Fitting a helical minibinder to a DUF6876 domain-containing protein

A surface that mixes hydrocarbon with charge poses a double problem. Its leucines and aromatic rings offer places to bury nonpolar side chains, but a binder that covers them also approaches lysines and carboxylates, which are costly to strip of water unless they find a partner. The target here, a DUF6876 domain-containing protein or possibly one domain of it, presents such a surface.

Target sequence: MQQINPETTNPPRLDSTELSTALSQFTGTEHWYRHSLNKRMLYTDGVRYFAKNGGELGAYWLLDKTALEICPLLHRKKQAFGVVSVSVNLDHSADIIVTDGNEQQLLRLDIQFTDLQNGEWRFYLIEEGDHRVMLLLGEY

Starting binder, 87 residues: NYLSEEEREKLMMKLLKEAMEIENSTDVEKVKKVFDKMVKAAEHFKDPQDREELVRMMKQRKMQFKHRGDKELVKIAQEYIDKIKAI

Folding the sequences together gives this model.
């Protein structure tokens, strides 16, 4: 029987470098996917890949926070463009900082624990008609 | 009479919001109340993907409970996950 630190989760299938490398391959999107709970939020092939491969359980929690907290905030503040930056620490804590793309911080969320890989993960949120699209930086 | 797509989406949104609200809770009864609602909702979902979404929400909370060492809530979360999977 393997001895595993009882305070850790199973490791994700891709490590941080592997995930970052895979995300760099997305330079556009062929499909748009609709968030199941906020039909006005769409996301790209690259974001879908991130959601499936972020952490052991997937990073869908980030898409949920984006759909339920961040997108409504950007709408209320009349922001056509937003940048979501997720900093994941080695102790598995994280913060999410949302800016307007001009270094104006619009929101900060503290995450006590995530299995998302350690590192920096960034996304754009842009208005497209009556929708908002979550996309990777390389898909812009 | 089945739930409309709009009614199903509203129910799932409500459950997700409640699941997010208990993210940092140590109150066993509050967590159980939310998980009870999720299990009851799962009994009315015909699409197994919807039940899998509820399981994912519970697994995320279980992981958070485990990280902070809350063994009672970890056990409770697993019991409720098992309840949904048994549907």
């Amino acid at each position: 029987m393997q001895q595993i630190n009882p305070e850790t989760t199973n490791p994700p299938r891709l490590d941080s470098t592997e995930l970052s490398t895979a995300l760099s391959q997305f330079t556009g999107t062929e499909h748009w996917y609709r968030h199941s709970l906020n039909k006005r939020m769409l996301y790209t092939d690259g974001v879908r890949y991130f959601a499936k491969n972020g952490g052991e359980l997937g990073a869908y929690w980030l898409l949920d926070k984006t759909a339920l907290e961040i997108c409504p905030l950007l709408h209320r503040k009349k922001q056509a463009f937003g940048v979501v930056s997720v900093s994941v620490n080695l102790d598995h804590s994280a913060d999410i900082i949302v800016t307007d793309g001009n270094e104006q911080q619009l929101l900060r969320l503290d995450i006590q624990f995530t299995d998302l890989q350690n590192g920096e993960w960034r996304f754009y949120l842009i208005e497209e008609g009556d929708h908002r699209v979550m996309l990777l930086l390389g898909e812009y | 009479n089945y739930l409309s797509e709009e009614e199903r989406e509203k129910l799932m949104m409500k459950l997700l919001k409640e699941a997010m609200e208990i993210e940092n809770s140590t109150d066993v009864e509050k967590v159980k109340k939310v998980f009870d609602k999720m299990v009851k909702a799962a009994e009315h979902f015909k699409d197994p993907q919807d039940r899998e979404e509820l399981v994912r929400m519970m697994k995320q909370r279980k992981m958070q409970f485990k990280h902070r060492g809350d063994k009672e809530l970890v056990k409770i979360a697993q019991e409720y996950i098992d309840k949904i999977k048994a549907i």

All structures and binding outcomes below are predictions, with no measured affinities behind them.

The starting binder meets the target mainly through two helices. From helix 1, Met13, Leu16 and Met20 cover a patch formed by the target's Leu37 and Leu68. On either side, the binder's Glu9 and Glu23 form salt bridges with the target's Lys39 and Lys65, respectively. From helix 3, Arg56, Gln60, Met63, Gln64 and His67 run along a surface that includes the target's Leu57, Tyr60, Trp61 and Phe113. A script chooses the mutations, all in the binder, and each variant is compared with the parent sequence, meaning the best design so far.

I'd call E5W neutral for predicted binding to the target. Glu5, early in binder helix 1, only grazes the target's Lys39, and the tryptophan finds no lasting contact. Little seems to be lost with the charge or gained with the ring, and the parent sequence stands.

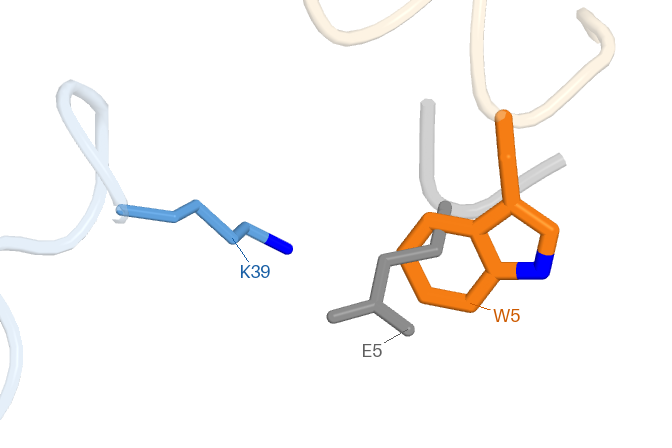
The E5W mutation near the target's Lys39, with the old side chain in gray, the new one in orange and target residues in blue. Here and below, any dashes link polar atoms that lie close in one sampled model; the description keeps to bonds found in a majority of the models.

In models of the complex, the L16Y variant binds about as favorably as the parent sequence. Leu16 of helix 1 rests against the target's Leu37, Asp64 and Leu68. Tyrosine keeps only Leu68 of these but reaches the target's Glu69 and hydrogen bonds to it, while the binder's Glu23 loses its salt bridge to the target's Lys65. The gains and losses may simply cancel, and leucine stays.

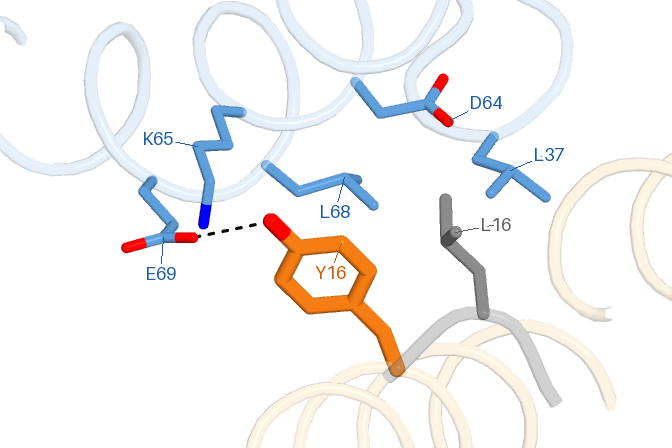
The L16Y mutation among the target's Leu37, Asp64, Lys65, Leu68 and Glu69.

For M13L together with M63A, the prediction is that binding goes up. In helix 1, Met13 touches the target's Leu37 and Leu68, whereas leucine holds only Leu68 in this model. In helix 3, Met63 lies against the target's Leu57, Phe113 and Asp115, whereas alanine just brushes the first two. These reduced contacts do not explain the gain. Replacing flexible methionines may lower the cost of ordering side chains, but neither mutation can be credited alone. Both enter the parent sequence.

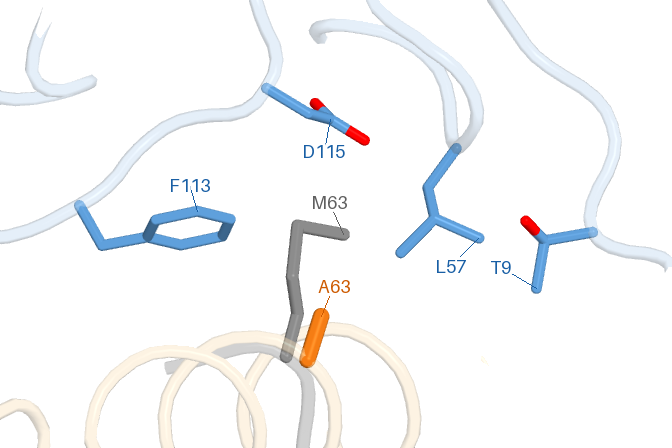
The M63A mutation with the target's Thr9, Leu57, Phe113 and Asp115.

I'd judge the pair L13W and H67N a predicted loser for binding. Where Leu13 touches the target's Leu68, tryptophan also reaches Leu37 and Asn38 and hydrogen bonds to the Leu37 backbone. In helix 3, His67 lies against the target's His92 and Phe113, but asparagine retains only Phe113. The binder's Lys66 also picks up the target's Thr8. The indole may be too bulky, or the histidine ring may be missed; the pair cannot tell us which, and both mutations are dropped.

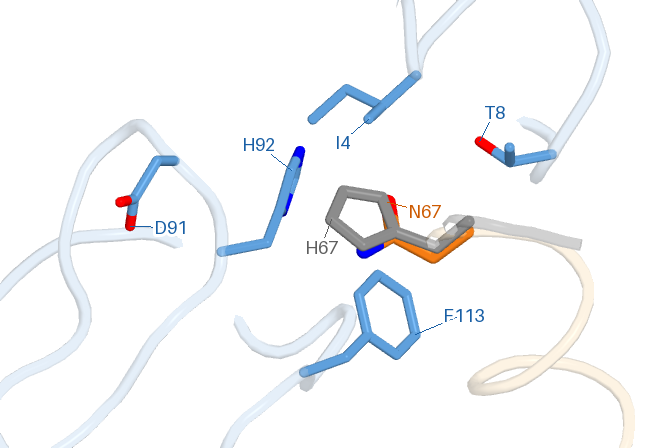
The H67N mutation with the target's Asp91, His92 and Phe113, along with Ile4 and Thr8.

In the computed complex, the E53D variant binds far more favorably than the parent sequence. Glu53 of helix 3 holds its carboxylate close to that of the target's Asp64. Aspartate has the same charge but is one methylene shorter, and makes no persistent target contact. Further along the helix, the binder's Gln60 regains its contact with the target's Leu57 and its hydrogen bond to the Gly58 backbone, and the binder's His67 gains a hydrogen bond to the backbone of the target's Asp91. The likely reason is that withdrawing a repulsive charge lets the helix seat better. E53D is carried forward.

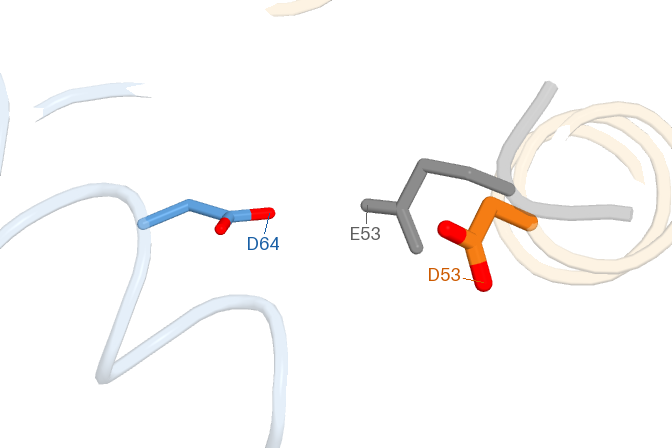
The E53D mutation and the target's Asp64.

With Q60L, predicted binding is flat. Gln60 of helix 3 touches the target's Leu57 and hydrogen bonds to the backbone of Gly58. Leucine cannot make that bond, but it keeps Leu57 and adds the target's Trp61. Nonpolar burial appears to compensate for the polar contact, and the parent sequence keeps glutamine.

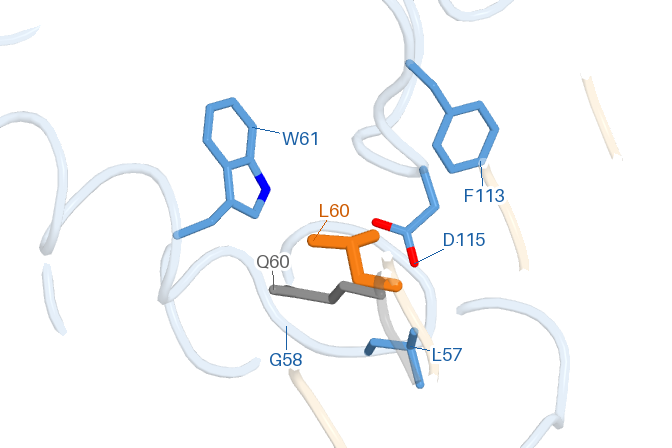
The Q60L mutation with the target's Leu57, Gly58, Trp61, Phe113 and Asp115.

I'd rate K85Q as neutral for modelled binding. Position 85 lies in binder helix 4, where neither lysine nor glutamine holds on to the target. A hydrogen bond appears between the binder's Gln64 and the target's Gln112, with no evident benefit or clear link to the mutation. Lysine stays.

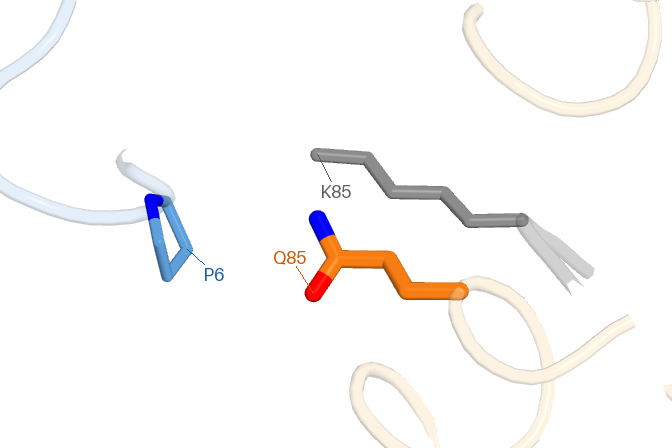
The K85Q mutation and the target's Pro6.

Modelled with the target, the L13N variant binds far less favorably than the parent sequence. In the current parent, Leu13 nestles against both Leu37 and Leu68 of the target, and asparagine scarcely reaches either. The changes spread: the target's Lys39 trades its salt bridge with the binder's Glu9 for one with Glu5, and has the binder's like-charged Arg8 nearby. In helix 3, Asp53 gains a hydrogen bond to the target's Ser36, but Lys59 leaves the target's Leu57 and His67 loses its bond to the target's Asp91. A polar amide is a poor partner for two leucines, and losing this nonpolar anchor probably shifts the whole binder. Leu13 is retained.

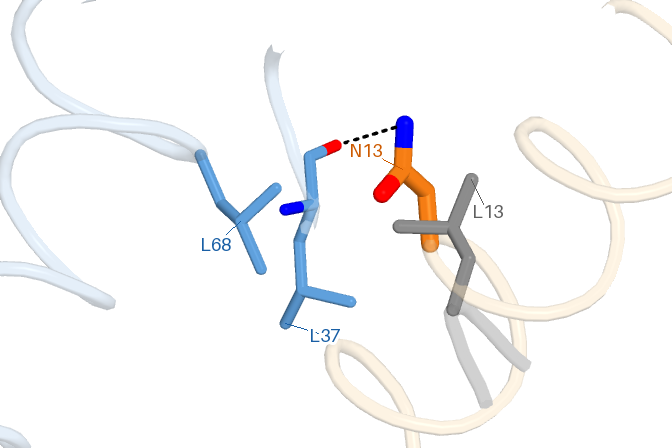
The L13N mutation facing the target's Leu37 and Leu68.

The call for M20F with A63R is that predicted binding falls. Met20, in helix 1, lies along the target's Lys65 and Glu69, and phenylalanine adds Asp64 and Leu68. Ala63 touches only the target's Phe113, while arginine adds Leu57 and forms salt bridges with the target's Glu56 and Asp115. The richer contacts do not account for the loss. A rigid ring among charged groups, or a long arginine that must be ordered and partly dehydrated, could cost more than it returns. Neither mutation is kept.

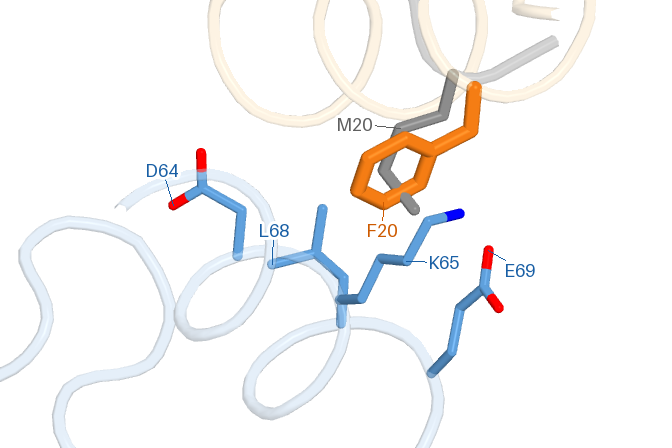
The M20F mutation with the target's Asp64, Lys65, Leu68 and Glu69.

I'd call R68F a predicted winner for binding the target. The binder's Arg68, in helix 3, has no stable partner on the target, whereas phenylalanine settles against the target's Gln112. A flat ring can cover the methylenes and amide of a glutamine without bringing a charge that needs solvating, which plausibly extends the interface at little cost. R68F joins the parent sequence.

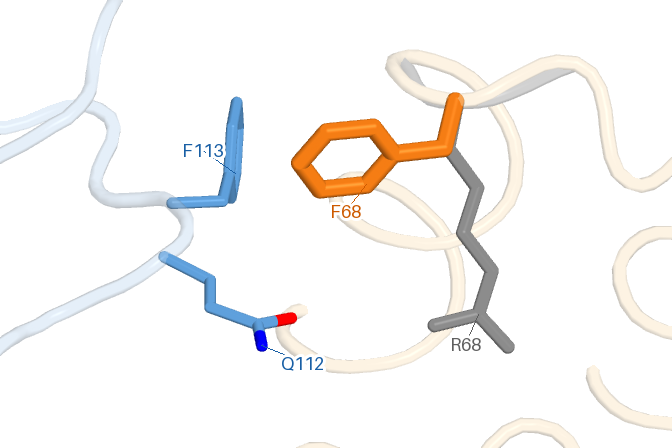
The R68F mutation beside the target's Gln112 and Phe113.

In models built on this new parent sequence, the Q60L variant again binds about as favorably as its parent. As before, the mutation exchanges a hydrogen bond to the target's Gly58 backbone for contact with Trp61, while Leu57 stays covered. The repeat supports the inference that either chemistry serves here. Glutamine remains.

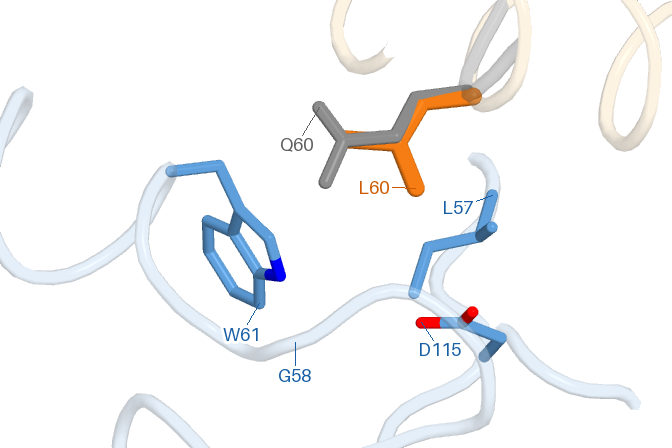
The Q60L mutation with the target's Leu57, Gly58, Trp61 and Asp115.

For Q64W, the computed verdict is that binding is down. Gln64 of helix 3 touches the target's Phe113, and tryptophan does so without adding a partner. Meanwhile the binder's Leu13 loses the target's Leu37, and its His67 loses the hydrogen bond to the target's Asp91 backbone. Losses on both helices suggest that the large indole nudges the binder out of position, and the variant is set aside.

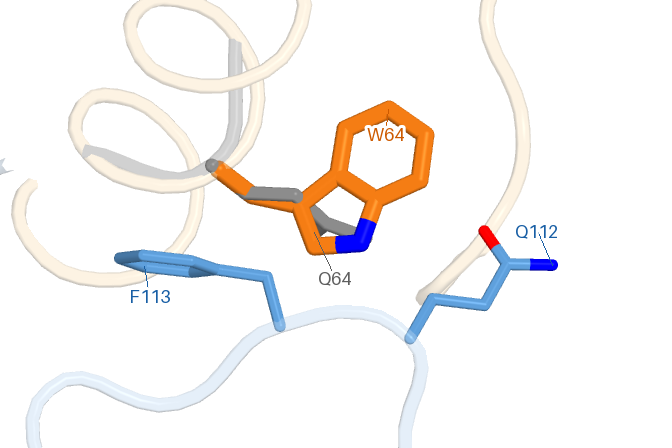
The Q64W mutation near the target's Gln112 and Phe113, with the old binder laid onto the new pose.

I'd count E9Y with M20E as a loser for predicted binding. In helix 1, tyrosine gives up the salt bridge from Glu9 to the target's Lys39, instead touching the target's Leu37 and hydrogen bonding to its backbone. Met20 spans the target's Lys65, Leu68 and Glu69 in this parent, but glutamate engages none of them steadily. The binder's Leu16 also slips off the target's Leu37. Either the broken ion pair or the charge replacing a nonpolar contact could be responsible. The parent sequence is unchanged.

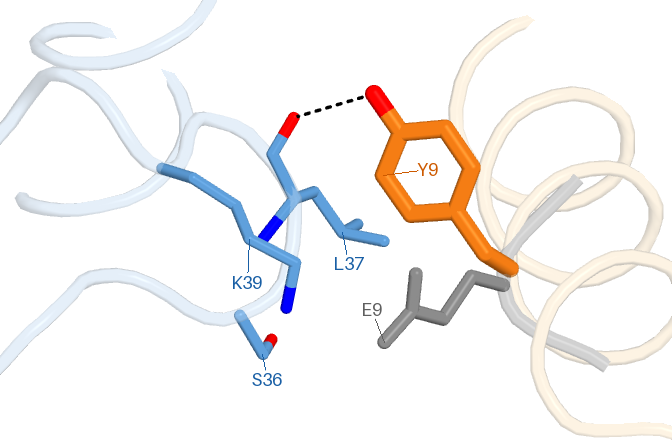
The E9Y mutation with the target's Ser36, Leu37 and Lys39.

In the predicted complex, the Q64H variant binds about as well as the parent sequence. Histidine meets the target's Phe113 just as the binder's glutamine does. Since this smaller ring is tolerated, the trouble with tryptophan is probably its bulk more than its aromatic character. Gln64 stays.

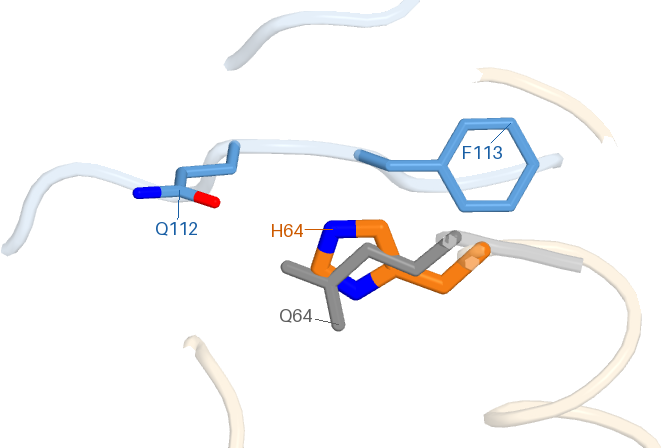
The Q64H mutation beside the target's Gln112 and Phe113.

With T26K, computed binding holds level. Thr26 sits in a binder loop, and neither it nor lysine makes a regular target contact. The added charge seems too remote to matter and is not adopted.

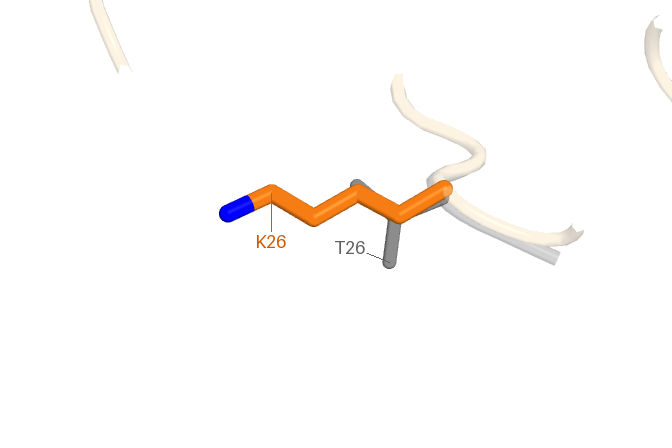
The T26K mutation, with no target residue close enough to be drawn.

I'd describe L3Y as neutral for expected binding. Leu3 lies in the loop at the binder's amino terminus, clear of the target, and tyrosine is no more engaged. With no target surface to cover, the ring presumably adds nothing, and leucine remains.

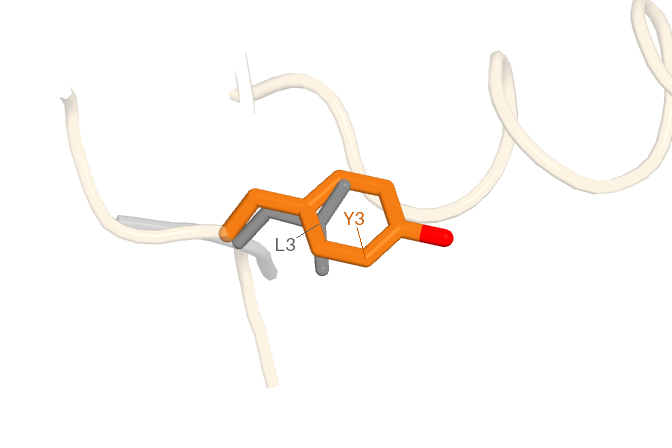
The L3Y mutation, with no target residue near enough to show.

As modelled, the E52K variant binds about as favorably as the parent sequence. Neither side chain at this helix 3 position has a steady target partner. Reversing the charge here does little, although merely shortening neighboring Glu53 has a large predicted effect, which suggests that the exact placement of a charge is what counts. Glu52 is kept.

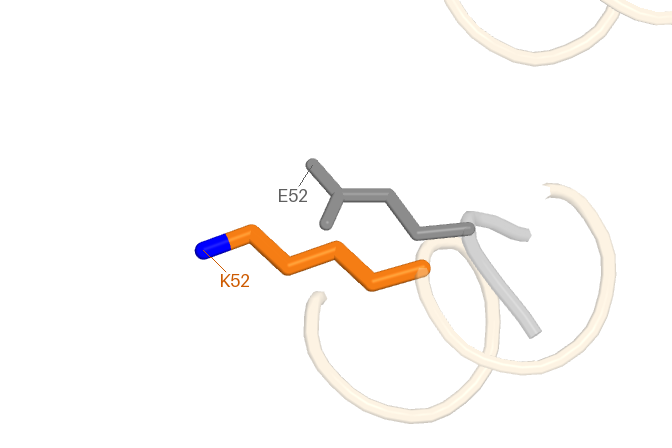
The E52K mutation, with no target residue within drawing range.

The prediction for R56E with K59R is that binding drops. In helix 3, Arg56 lies across the target's Leu57 and Tyr60, and Lys59 also touches Leu57. After mutation, both positions only skim Leu57, and the Tyr60 contact is gone. The long chains of these basic residues probably serve as packing surfaces, and glutamate also adds negative charge near an acidic part of the target. The two effects are not separated, and neither mutation is taken up.

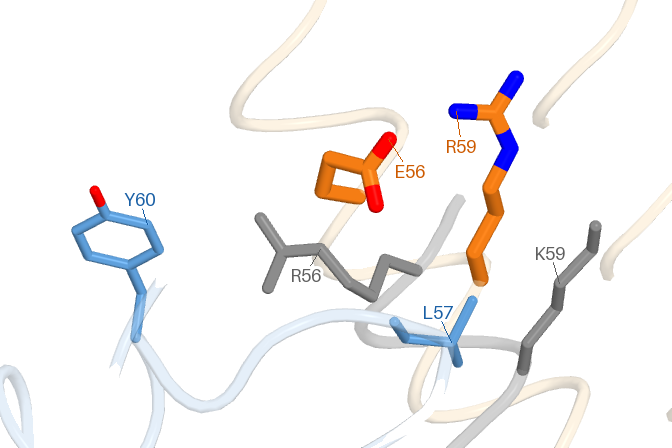
The R56E and K59R mutations with the target's Leu57 and Tyr60.

The best design overall carries M13L, E53D, M63A and R68F. It is predicted to bind far better than the starting binder, and its interface is modelled with confidence.

Final sequence: NYLSEEEREKLMLKLLKEAMEIENSTDVEKVKKVFDKMVKAAEHFKDPQDREDLVRMMKQRKAQFKHFGDKELVKIAQEYIDKIKAI

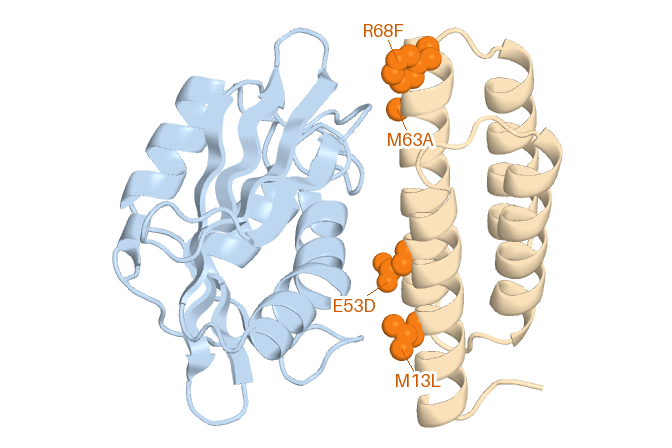
The whole final complex, with the target in pale blue, the binder in pale orange and the side chains that differ from the start as orange spheres.

On helix 1, the predictions favor medium-sized nonpolar side chains over the target's Leu37 and Leu68. The binder's Leu13 has the clearest support, and Met12, Leu16 and Met20 complete the patch, with tyrosine tolerated at position 16. The binder's Glu9 and Glu23 flank it, pairing with the target's Lys39 and Lys65.

On helix 3, the favored design lays Arg56 and Lys59 against the target's Leu57, with the arginine also covering Tyr60. Binder position 60 accepts glutamine or leucine. Around the target's Phe113, the models favor a design with alanine at binder position 63, glutamine or histidine at 64, and His67, which also bonds to the target's Asp91 backbone. An aromatic ring at binder position 68 extends the interface onto the target's Gln112.

Above all, the predictions argue against a binder carboxylate that reaches toward the target's Asp64, so the shorter aspartate is preferred at position 53, and against a small polar residue at position 13. They also disfavor a bulky tryptophan at binder position 64. Mutations away from the interface offer no predicted gain, and added contacts alone do not guarantee one.